# Fitting a minibinder to a Taibaiella NUDIX protein

A phenylalanine sits in a loop of our target, close to a proline and a methionine, offering a greasy surface on which a helix can lean. The target is a NUDIX domain-containing protein from Taibaiella, possibly one domain of it, and its partner is a helical minibinder of 70 residues. Every structure and binding change here comes from a computer prediction, and none from an experiment.

Target sequence: MEHQWSEWVNWLQQRLQQPLPGYEAQRKMMNINRPDVRVTPETARQSGVMLLLYPEAQDVRLVLIERTDDGGVHGGQIALPGGRKEDYDTDIVDTALREANEEVNLDRESVQVLGQLSPLYIPVSNFEVHPVIVVSDRKPELSPSEAEVARILYLSLSGIFADKDDVEVRPSGFPNMTIRTVAYMMNDTKYIWGATAMILSELEAIWEERPGQ

Starting binder: MKKEFTELQLIAAVVLLQEFFENPNADKEDIEELLEKVEGMSDEELKEYAKEYEEIAEEAIEDLKKYLEQ

Predicted starting complex, target first:
Amino acid sequence: MEHQWSEWVNWLQQRLQQPLPGYEAQRKMMNINRPDVRVTPETARQSGVMLLLYPEAQDVRLVLIERTDDGGVHGGQIALPGGRKEDYDTDIVDTALREANEEVNLDRESVQVLGQLSPLYIPVSNFEVHPVIVVSDRKPELSPSEAEVARILYLSLSGIFADKDDVEVRPSGFPNMTIRTVAYMMNDTKYIWGATAMILSELEAIWEERPGQ
Amino acid sequence: MKKEFTELQLIAAVVLLQEFFENPNADKEDIEELLEKVEGMSDEELKEYAKEYEEIAEEAIEDLKKYLEQ
Repeated sequence: MEHQWSEWVNWLQQRLQQPLPGYEAQRKMMNINRPDVRVTPETARQSGVMLLLYPEAQDVRLVLIERTDDGGVHGGQIALPGGRKEDYDTDIVDTALREANEEVNLDRESVQVLGQLSPLYIPVSNFEVHPVIVVSDRKPELSPSEAEVARILYLSLSGIFADKDDVEVRPSGFPNMTIRTVAYMMNDTKYIWGATAMILSELEAIWEERPGQ
Repeated sequence: MKKEFTELQLIAAVVLLQEFFENPNADKEDIEELLEKVEGMSDEELKEYAKEYEEIAEEAIEDLKKYLEQ
């Protein structure tokens, strides 16, 4: 990854300060049965997630996690590091980085915050998710918190965006509940869907705008 | 949570839980809050959610009943 990484990072940082693709990009990976709520209530719970990007060979990789199966909510779900804002967080960027430190042992001093993608409101859980774009010049040194994270995934953006399909999801605590949704396919048994896929859809739209592709 | 839900409340809760799982940052306490919201809904609101299920498996309702017994 020659000077192309530095040029791309500078481009992305400036791109994030322009009008973002927003809801129209997010909705491409939205479950069609999801309520179309465009206004976030003031009561919405605030959360932050981290999109940590780094170079490898001629590609850009993203850090994701596979959640520990706790018998209820997240069993094996692929997600971005992140979580709820706490009262002691100074801002939502602090939330995303604090959660990343807790979940994957991120050294906050080893990364550069570039900006944010569009917030995503999730009506049923009343969450507003703030995606924070973060870069590292090399593969980050991470380790999973066994209580929350089953494994850390290091996936190429081009690989994630190349394969989309419809899937059936069965939450671990509710095995007879079937959720049919669009997803980014990693293989027959692992895929990215829901809020994570909607966030990545906006990143995909920006990825397609990159110079010199 | 050991609440006595009506059949209409159970159906609405299953529909809402299917959408709920799209959020990887929500936890068990957030499920409890969703269920409290369902408990407070009017019959009109509950019926609106119930119309969106075309084939909620009875087994999915049983999954919810088992969850509520814990």

Each round makes substitutions in the incumbent, the best binder so far, and is judged against it.

## Round 1

What does Lys37→Arg/Asp63→Glu/Leu64→Ile do to the binder's predicted affinity? It lowers it, and the starting design remains the incumbent.

In that design, binder Asp63 hydrogen-bonds to target Asn176 and lies against target Phe174 and Pro175. Beside it in helix 4, Leu64 grazes the same phenylalanine, while Lys37 in helix 2 has no lasting contact. The variant cannot be placed reliably on the target, so we have no new contacts to read and cannot single out a cause.

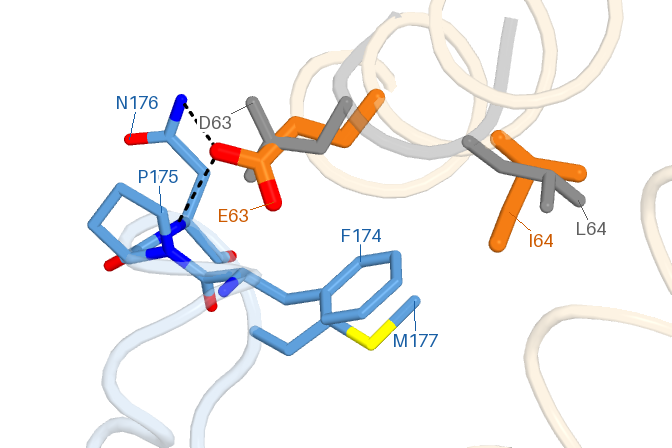
Asp63→Glu and Leu64→Ile near target Phe174, Pro175, Asn176 and Met177, with old side chains gray, new ones orange and target residues blue. Throughout, dashed lines are the polar contacts of just the one model drawn; the text goes by what most predictions agree on, which may be fewer bonds.

## Round 2

Is Asn25→Leu/Lys37→Arg/Tyr49→Glu a gain, a loss or a wash? A predicted gain, and all three substitutions carry forward.

Asn25, in the binder's loop between helices 1 and 2, hydrogen-bonds to target Arg67. Leucine trades that bond for a mostly nonpolar pocket formed by target Val49, Gly82, Phe127 and Val129. Two previously idle binder positions also engage: Arg37 hydrogen-bonds to the backbone of target Val124, and Glu49 in helix 3 forms a salt bridge with target Arg34. Any of these could contribute.

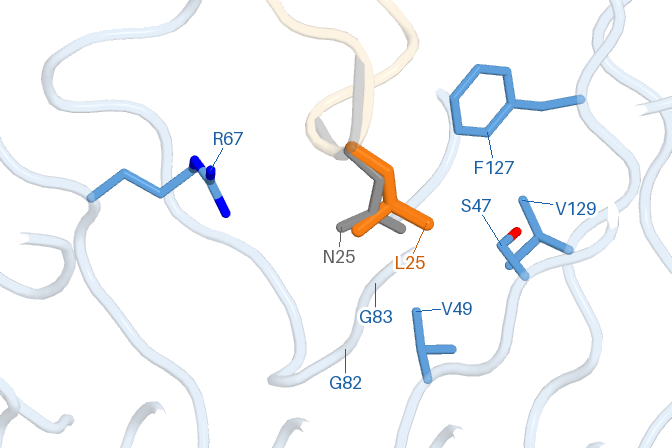
Asn25→Leu among target Val49, Arg67, Gly82, Phe127 and Val129.

## Round 3

Does Asn23→Asp affect how the binder holds the target? It seems to: modelled binding weakens, and the incumbent stays.

Either residue in this binder loop position hydrogen-bonds to target His74 and Ser125 and touches target Ile122, but aspartate loses the contact with target Phe127. The shapes are nearly identical, so the likely cost is placing a charge against nonpolar side chains.

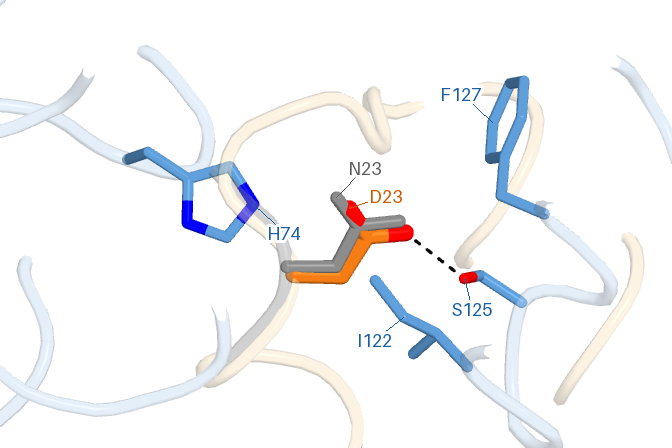
Asn23→Asp with target His74, Ile122, Ser125 and Phe127.

## Round 4

Where does Glu19→Ala/Leu25→Lys/Glu49→Arg take the predicted affinity? Down, so none is kept.

Binder positions 19, in helix 1, and 49 both give up salt bridges to target Arg34. Binder Lys25 finds a salt bridge with target Glu103 and hydrogen bonds to the target backbone at Leu80 and Gly82. However, it leaves target Phe127 and Val129 and brings positive charge near target Arg67. We cannot separate these effects here.

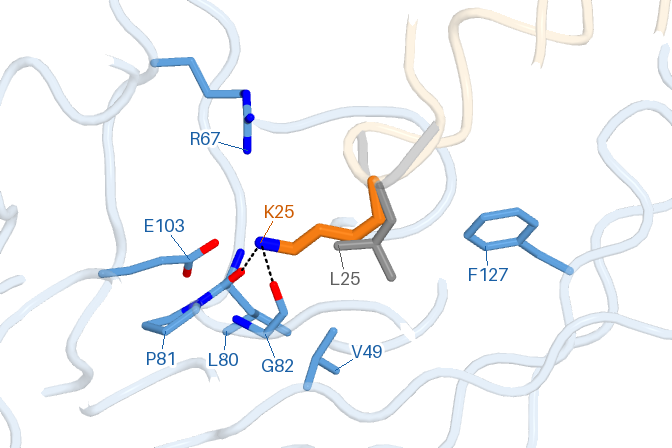
Leu25→Lys with target Val49, Arg67, Leu80, Gly82, Glu103 and Phe127.

## Round 5

Now a quick check on Ala26→Asn: gain, loss or wash? A computed loss, and alanine stays.

The binder's small loop residue rests against target Phe127. Asparagine instead hydrogen-bonds to target Ser125 and, through its backbone, to His74. Meanwhile binder Asn23 loses both Ser125 and Phe127, suggesting that the larger newcomer competes with a well-placed neighbour.

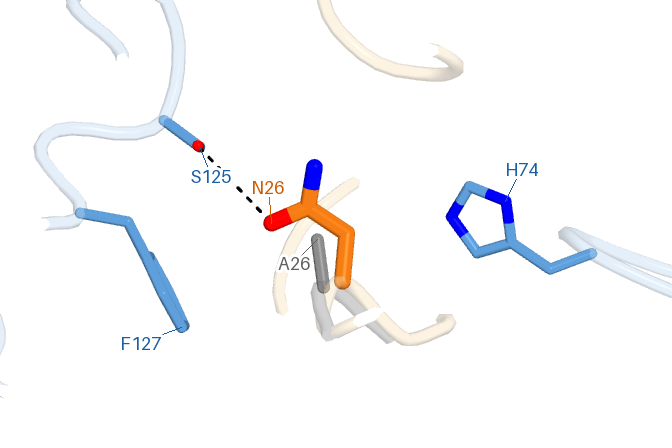
Ala26→Asn beside target His74, Ser125 and Phe127.

## Round 6

Can you tell whether Ile31→Gln affects binding? It appears to: predicted binding improves, and this becomes the incumbent.

Both side chains reach from binder helix 2 to target Val73. Elsewhere, binder Glu22 takes over the salt bridge to target Arg34 from Glu19 and gains a hydrogen bond to target Asn31. A similar shuffle accompanies the loss in round 3, so the contacts do not really explain this gain.

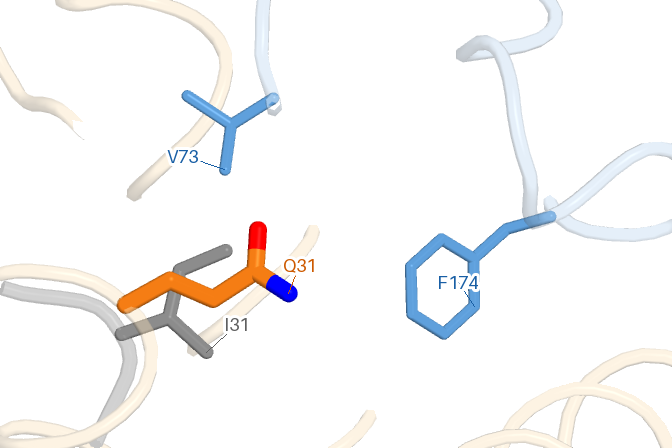
Ile31→Gln near target Val73 and Phe174.

## Round 7

What does Gln18→Asp do to the modelled affinity? It lowers it, and glutamine is retained.

From binder helix 1, Gln18 lies along target Met177 and Ile179 and hydrogen-bonds to the backbone of target Thr178. The shorter aspartate abandons all of this for a salt bridge with target Arg34, and binder Leu17 also slips off Met177. The new charge pair apparently cannot repay the lost fit.

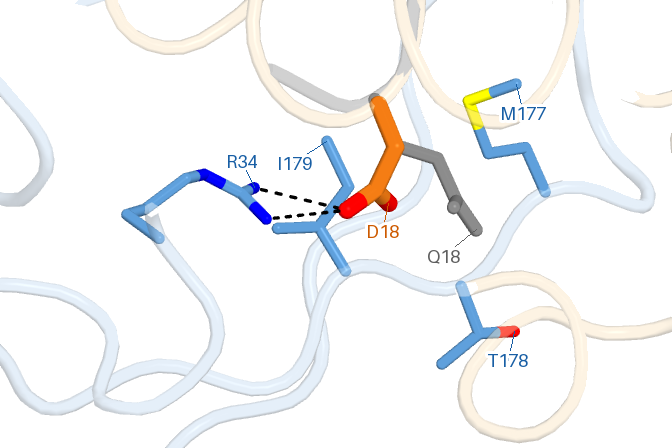
Gln18→Asp with target Arg34, Met177, Thr178 and Ile179.

## Round 8

Gain, loss or wash for Phe21→Lys/Glu22→Asn/Lys28→His? A large predicted loss, leaving the incumbent in place.

Phe21, in binder helix 1, fills a hydrophobic patch of target Val73, Pro171, Phe174, Met177 and Ile179. Lysine reaches target Trp193 but loses Phe174 and Met177, and its charge is a poor match for such surroundings. Binder Asn22 drops the glutamate's links to target Asn31, Arg34 and Trp193, and His28 in helix 2 leaves target Val73. The missing ring is a plausible cause, though it is not isolated.

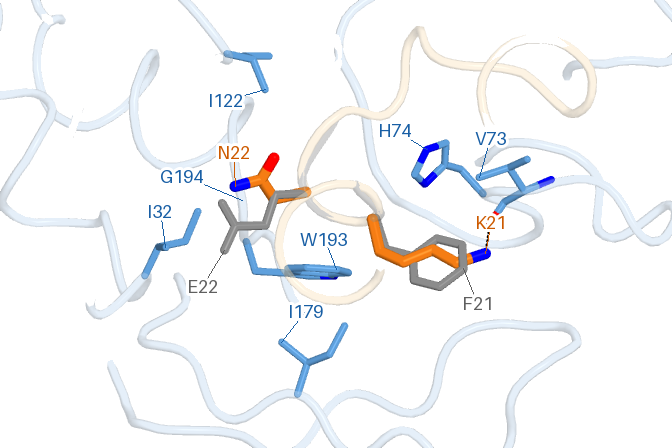
Phe21→Lys and Glu22→Asn near target Val73, His74, Ile179, Trp193 and Gly194.

## Round 9

Does Val14→Ile/Glu22→Ala/Asp63→Tyr make a difference? It seems to: computed binding weakens sharply, and the set is discarded.

Position 14 in binder helix 1 only brushes target Met177, before and after. Binder Ala22 loses the polar links to target Asn31 and Arg34. Binder Tyr63 still touches target Pro175 and Asn176, but loses Phe174 and the hydrogen bonds to Asn176. With two polar attachments gone together, this round alone cannot say which matters.

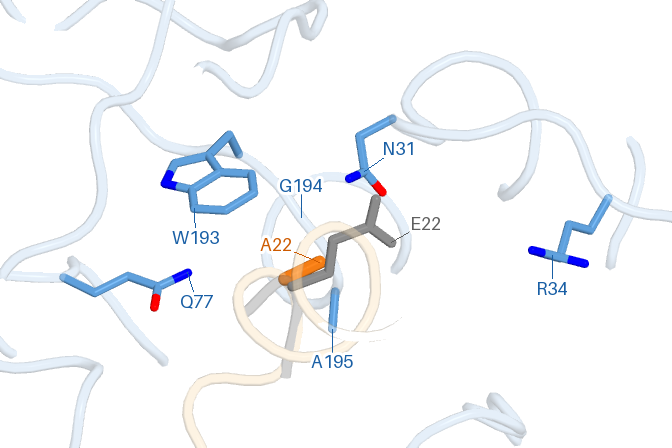
Glu22→Ala with target Asn31, Arg34, Trp193, Gly194 and Ala195.

## Round 10

What happens to predicted affinity with Leu17→Arg/Glu22→Lys/Leu64→Asp? It falls steeply, and the incumbent stands.

Binder Leu17, in helix 1, and Leu64 both touch target Phe174, and Leu17 also meets target Met177. Both become charged, while binder position 22 reverses its charge beside target Arg34. No trustworthy bound arrangement emerges, so we can only suspect poorly placed charges.

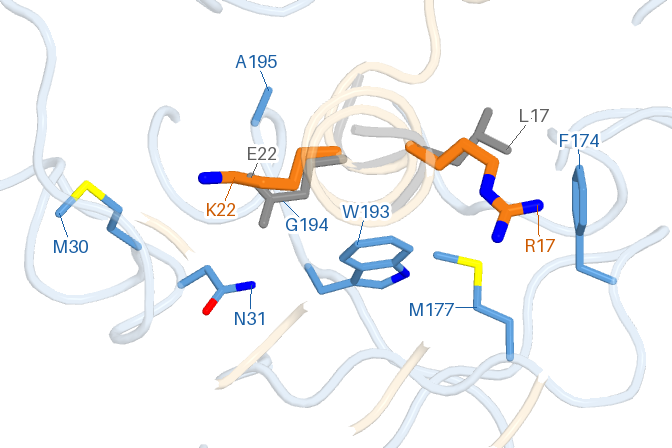
Glu22→Lys and Leu17→Arg near target Asn31, Phe174, Met177 and Trp193.

## Round 11

Would you call Val14→Asn a gain, a loss or a wash? A wash in the prediction, so valine stays.

Either binder residue merely skims target Met177. A few contacts shift elsewhere, but this position at the rim seems to ask little of its side chain.

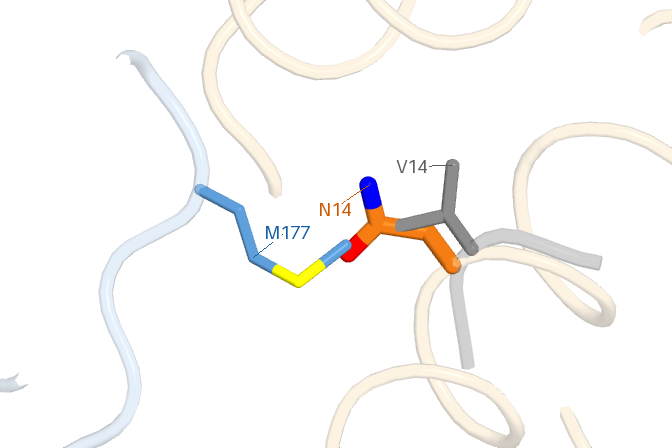
Val14→Asn beside target Met177.

## Round 12

Does Glu22→Ala on its own affect binding? It doesn't appear to: predicted affinity holds steady, and the incumbent keeps its glutamate.

Alanine gives up target Asn31, Arg34 and Gly194, yet still touches Trp193 and keeps the backbone-to-backbone hydrogen bond with Ala195. Binder Glu19 picks up the salt bridge to target Arg34, perhaps compensating. The loss in round 9 therefore probably involves its other substitutions, with Asp63→Tyr the likelier suspect.

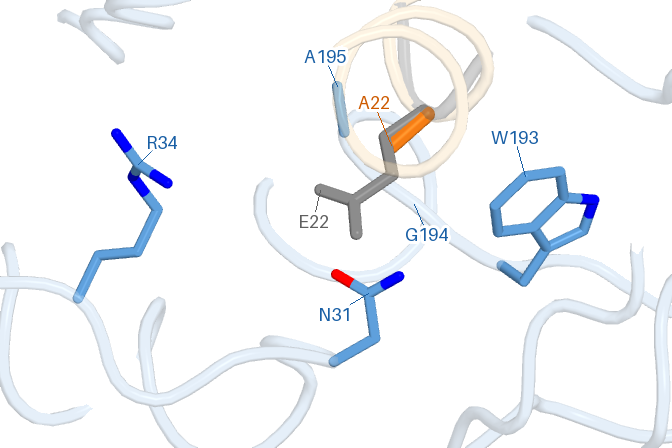
Glu22→Ala near target Asn31, Arg34, Trp193, Gly194 and Ala195.

## Round 13

What does Leu25→Arg do to the computed affinity? It lowers it, and leucine remains.

Like the lysine of round 4, the binder's arginine pairs with target Glu103 and bonds to the target backbone at Leu80 and Gly82. It too loses target Phe127 and Val129 and approaches the like charge of target Arg67. With the position now tested alone, we can infer that the pocket prefers hydrophobic filling to a positive charge.

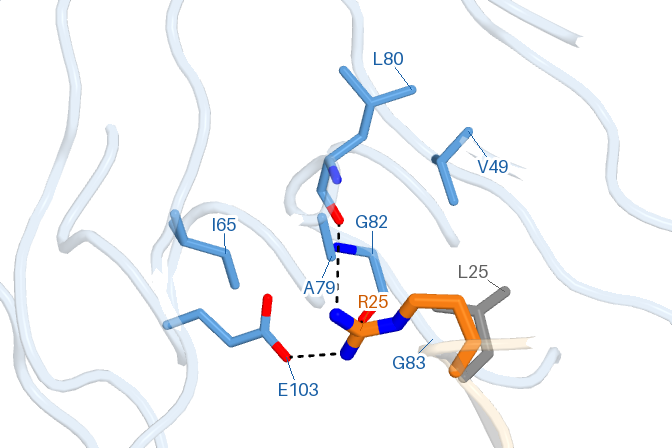
Leu25→Arg among target Val49, Leu80, Gly82 and Glu103.

## Round 14

And Phe21→Leu: gain, loss or wash? A modelled loss, so phenylalanine stays.

The binder's leucine keeps target Val73, Pro171 and Ile179 and adds Trp193, but misses Phe174 and Met177, just as lysine does in round 8. Binder Leu17 loses target Phe174 as well. Being hydrophobic seems insufficient here, and the ring's size and flat face probably matter.

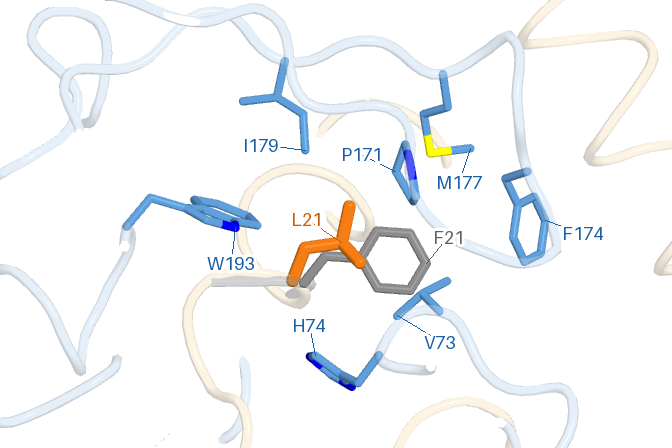
Phe21→Leu with target Val73, Pro171, Phe174, Met177, Ile179 and Trp193.

## Round 15

Does Asp63→Glu alone change binding? It seems to: predicted binding improves, giving us a new incumbent.

Glutamate preserves the hydrogen bonds to target Asn176 and the contact with Phe174, while releasing Pro175. Binder Leu64 gains target Met177, although binder Gln18 and Phe21 lose it. The longer side chain may let helix 4 settle more comfortably, but the contacts are inconclusive. Two substitutions from round 1 are now in the incumbent, which casts suspicion on the third, Leu64→Ile, though the background has changed.

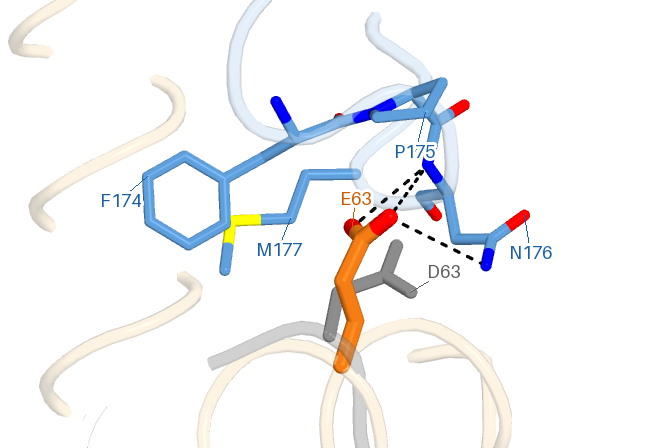
Asp63→Glu against target Phe174, Pro175, Asn176 and Met177.

## Round 16

How does predicted affinity respond to Gln31→Leu/Glu33→Tyr/Leu34→Ile? It drops greatly, and the incumbent is unchanged.

All three lie in binder helix 2. Positions 31 and 34 keep touching target Val73 and Val124 respectively, but Tyr33 forfeits the salt bridge to target Arg45 and only grazes Val124. Binder Phe20 also loses target Val124 and Ser125, and binder Asn23 loses target Phe127. The disturbance spreads, and no single substitution can be blamed.

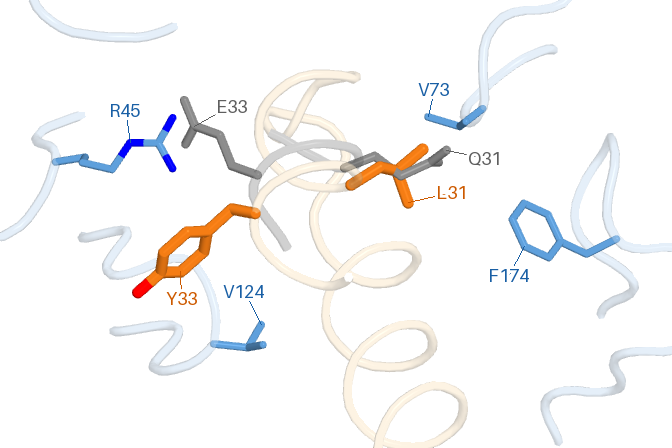
Gln31→Leu and Glu33→Tyr near target Arg45, Val73, Val124 and Phe174.

## What does this target want?

The best design is the one from round 15, carrying Asn25→Leu/Ile31→Gln/Lys37→Arg/Tyr49→Glu/Asp63→Glu. It is predicted to bind far better than the start, with a confidently modelled interface.

Final binder: MKKEFTELQLIAAVVLLQEFFENPLADKEDQEELLERVEGMSDEELKEEAKEYEEIAEEAIEELKKYLEQ

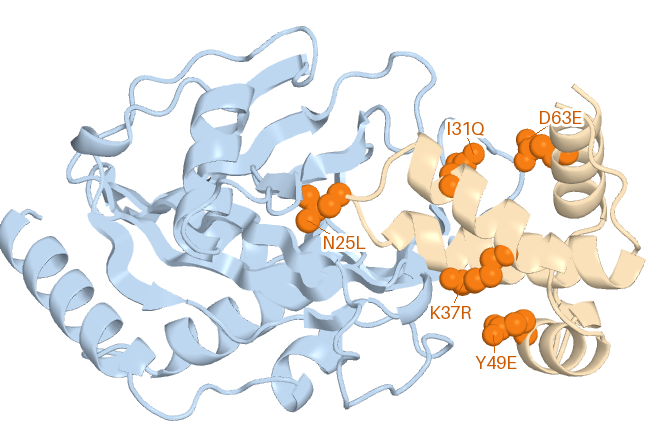
The whole final complex, with the target pale blue, the binder pale orange and the side chains that differ from the start as orange spheres.

The predictions favor an aromatic ring at binder position 21, against target Val73, Pro171, Phe174 and Ile179, and leucine at 25, in the pocket by target Val49, Phe127 and Val129. Around that same Phe127, they favor neutral asparagine at binder position 23 and small alanine at 26.

Among the binder's other polar positions, they prefer glutamine at 18 to reach the backbone of target Thr178, glutamate at 63 to bond with target Asn176, and, for unclear reasons, glutamine at 31. The best model also pairs binder Asp30 and Glu33 with target Arg45, bonds binder Arg37 to the backbone of target Val124, and sets binder Leu17 and Leu64 on target Met177, though none of these is tested alone. Binder Glu49 has no steady contact in that model, and positions 14 and 22 each tolerate a quite different side chain.

The predictions argue against a positive charge at binder position 25, aspartate at 18 or 23, and a smaller side chain at 21. On this target, a new salt bridge or hydrogen bond tends not to pay when it costs a close fit against a hydrophobic surface.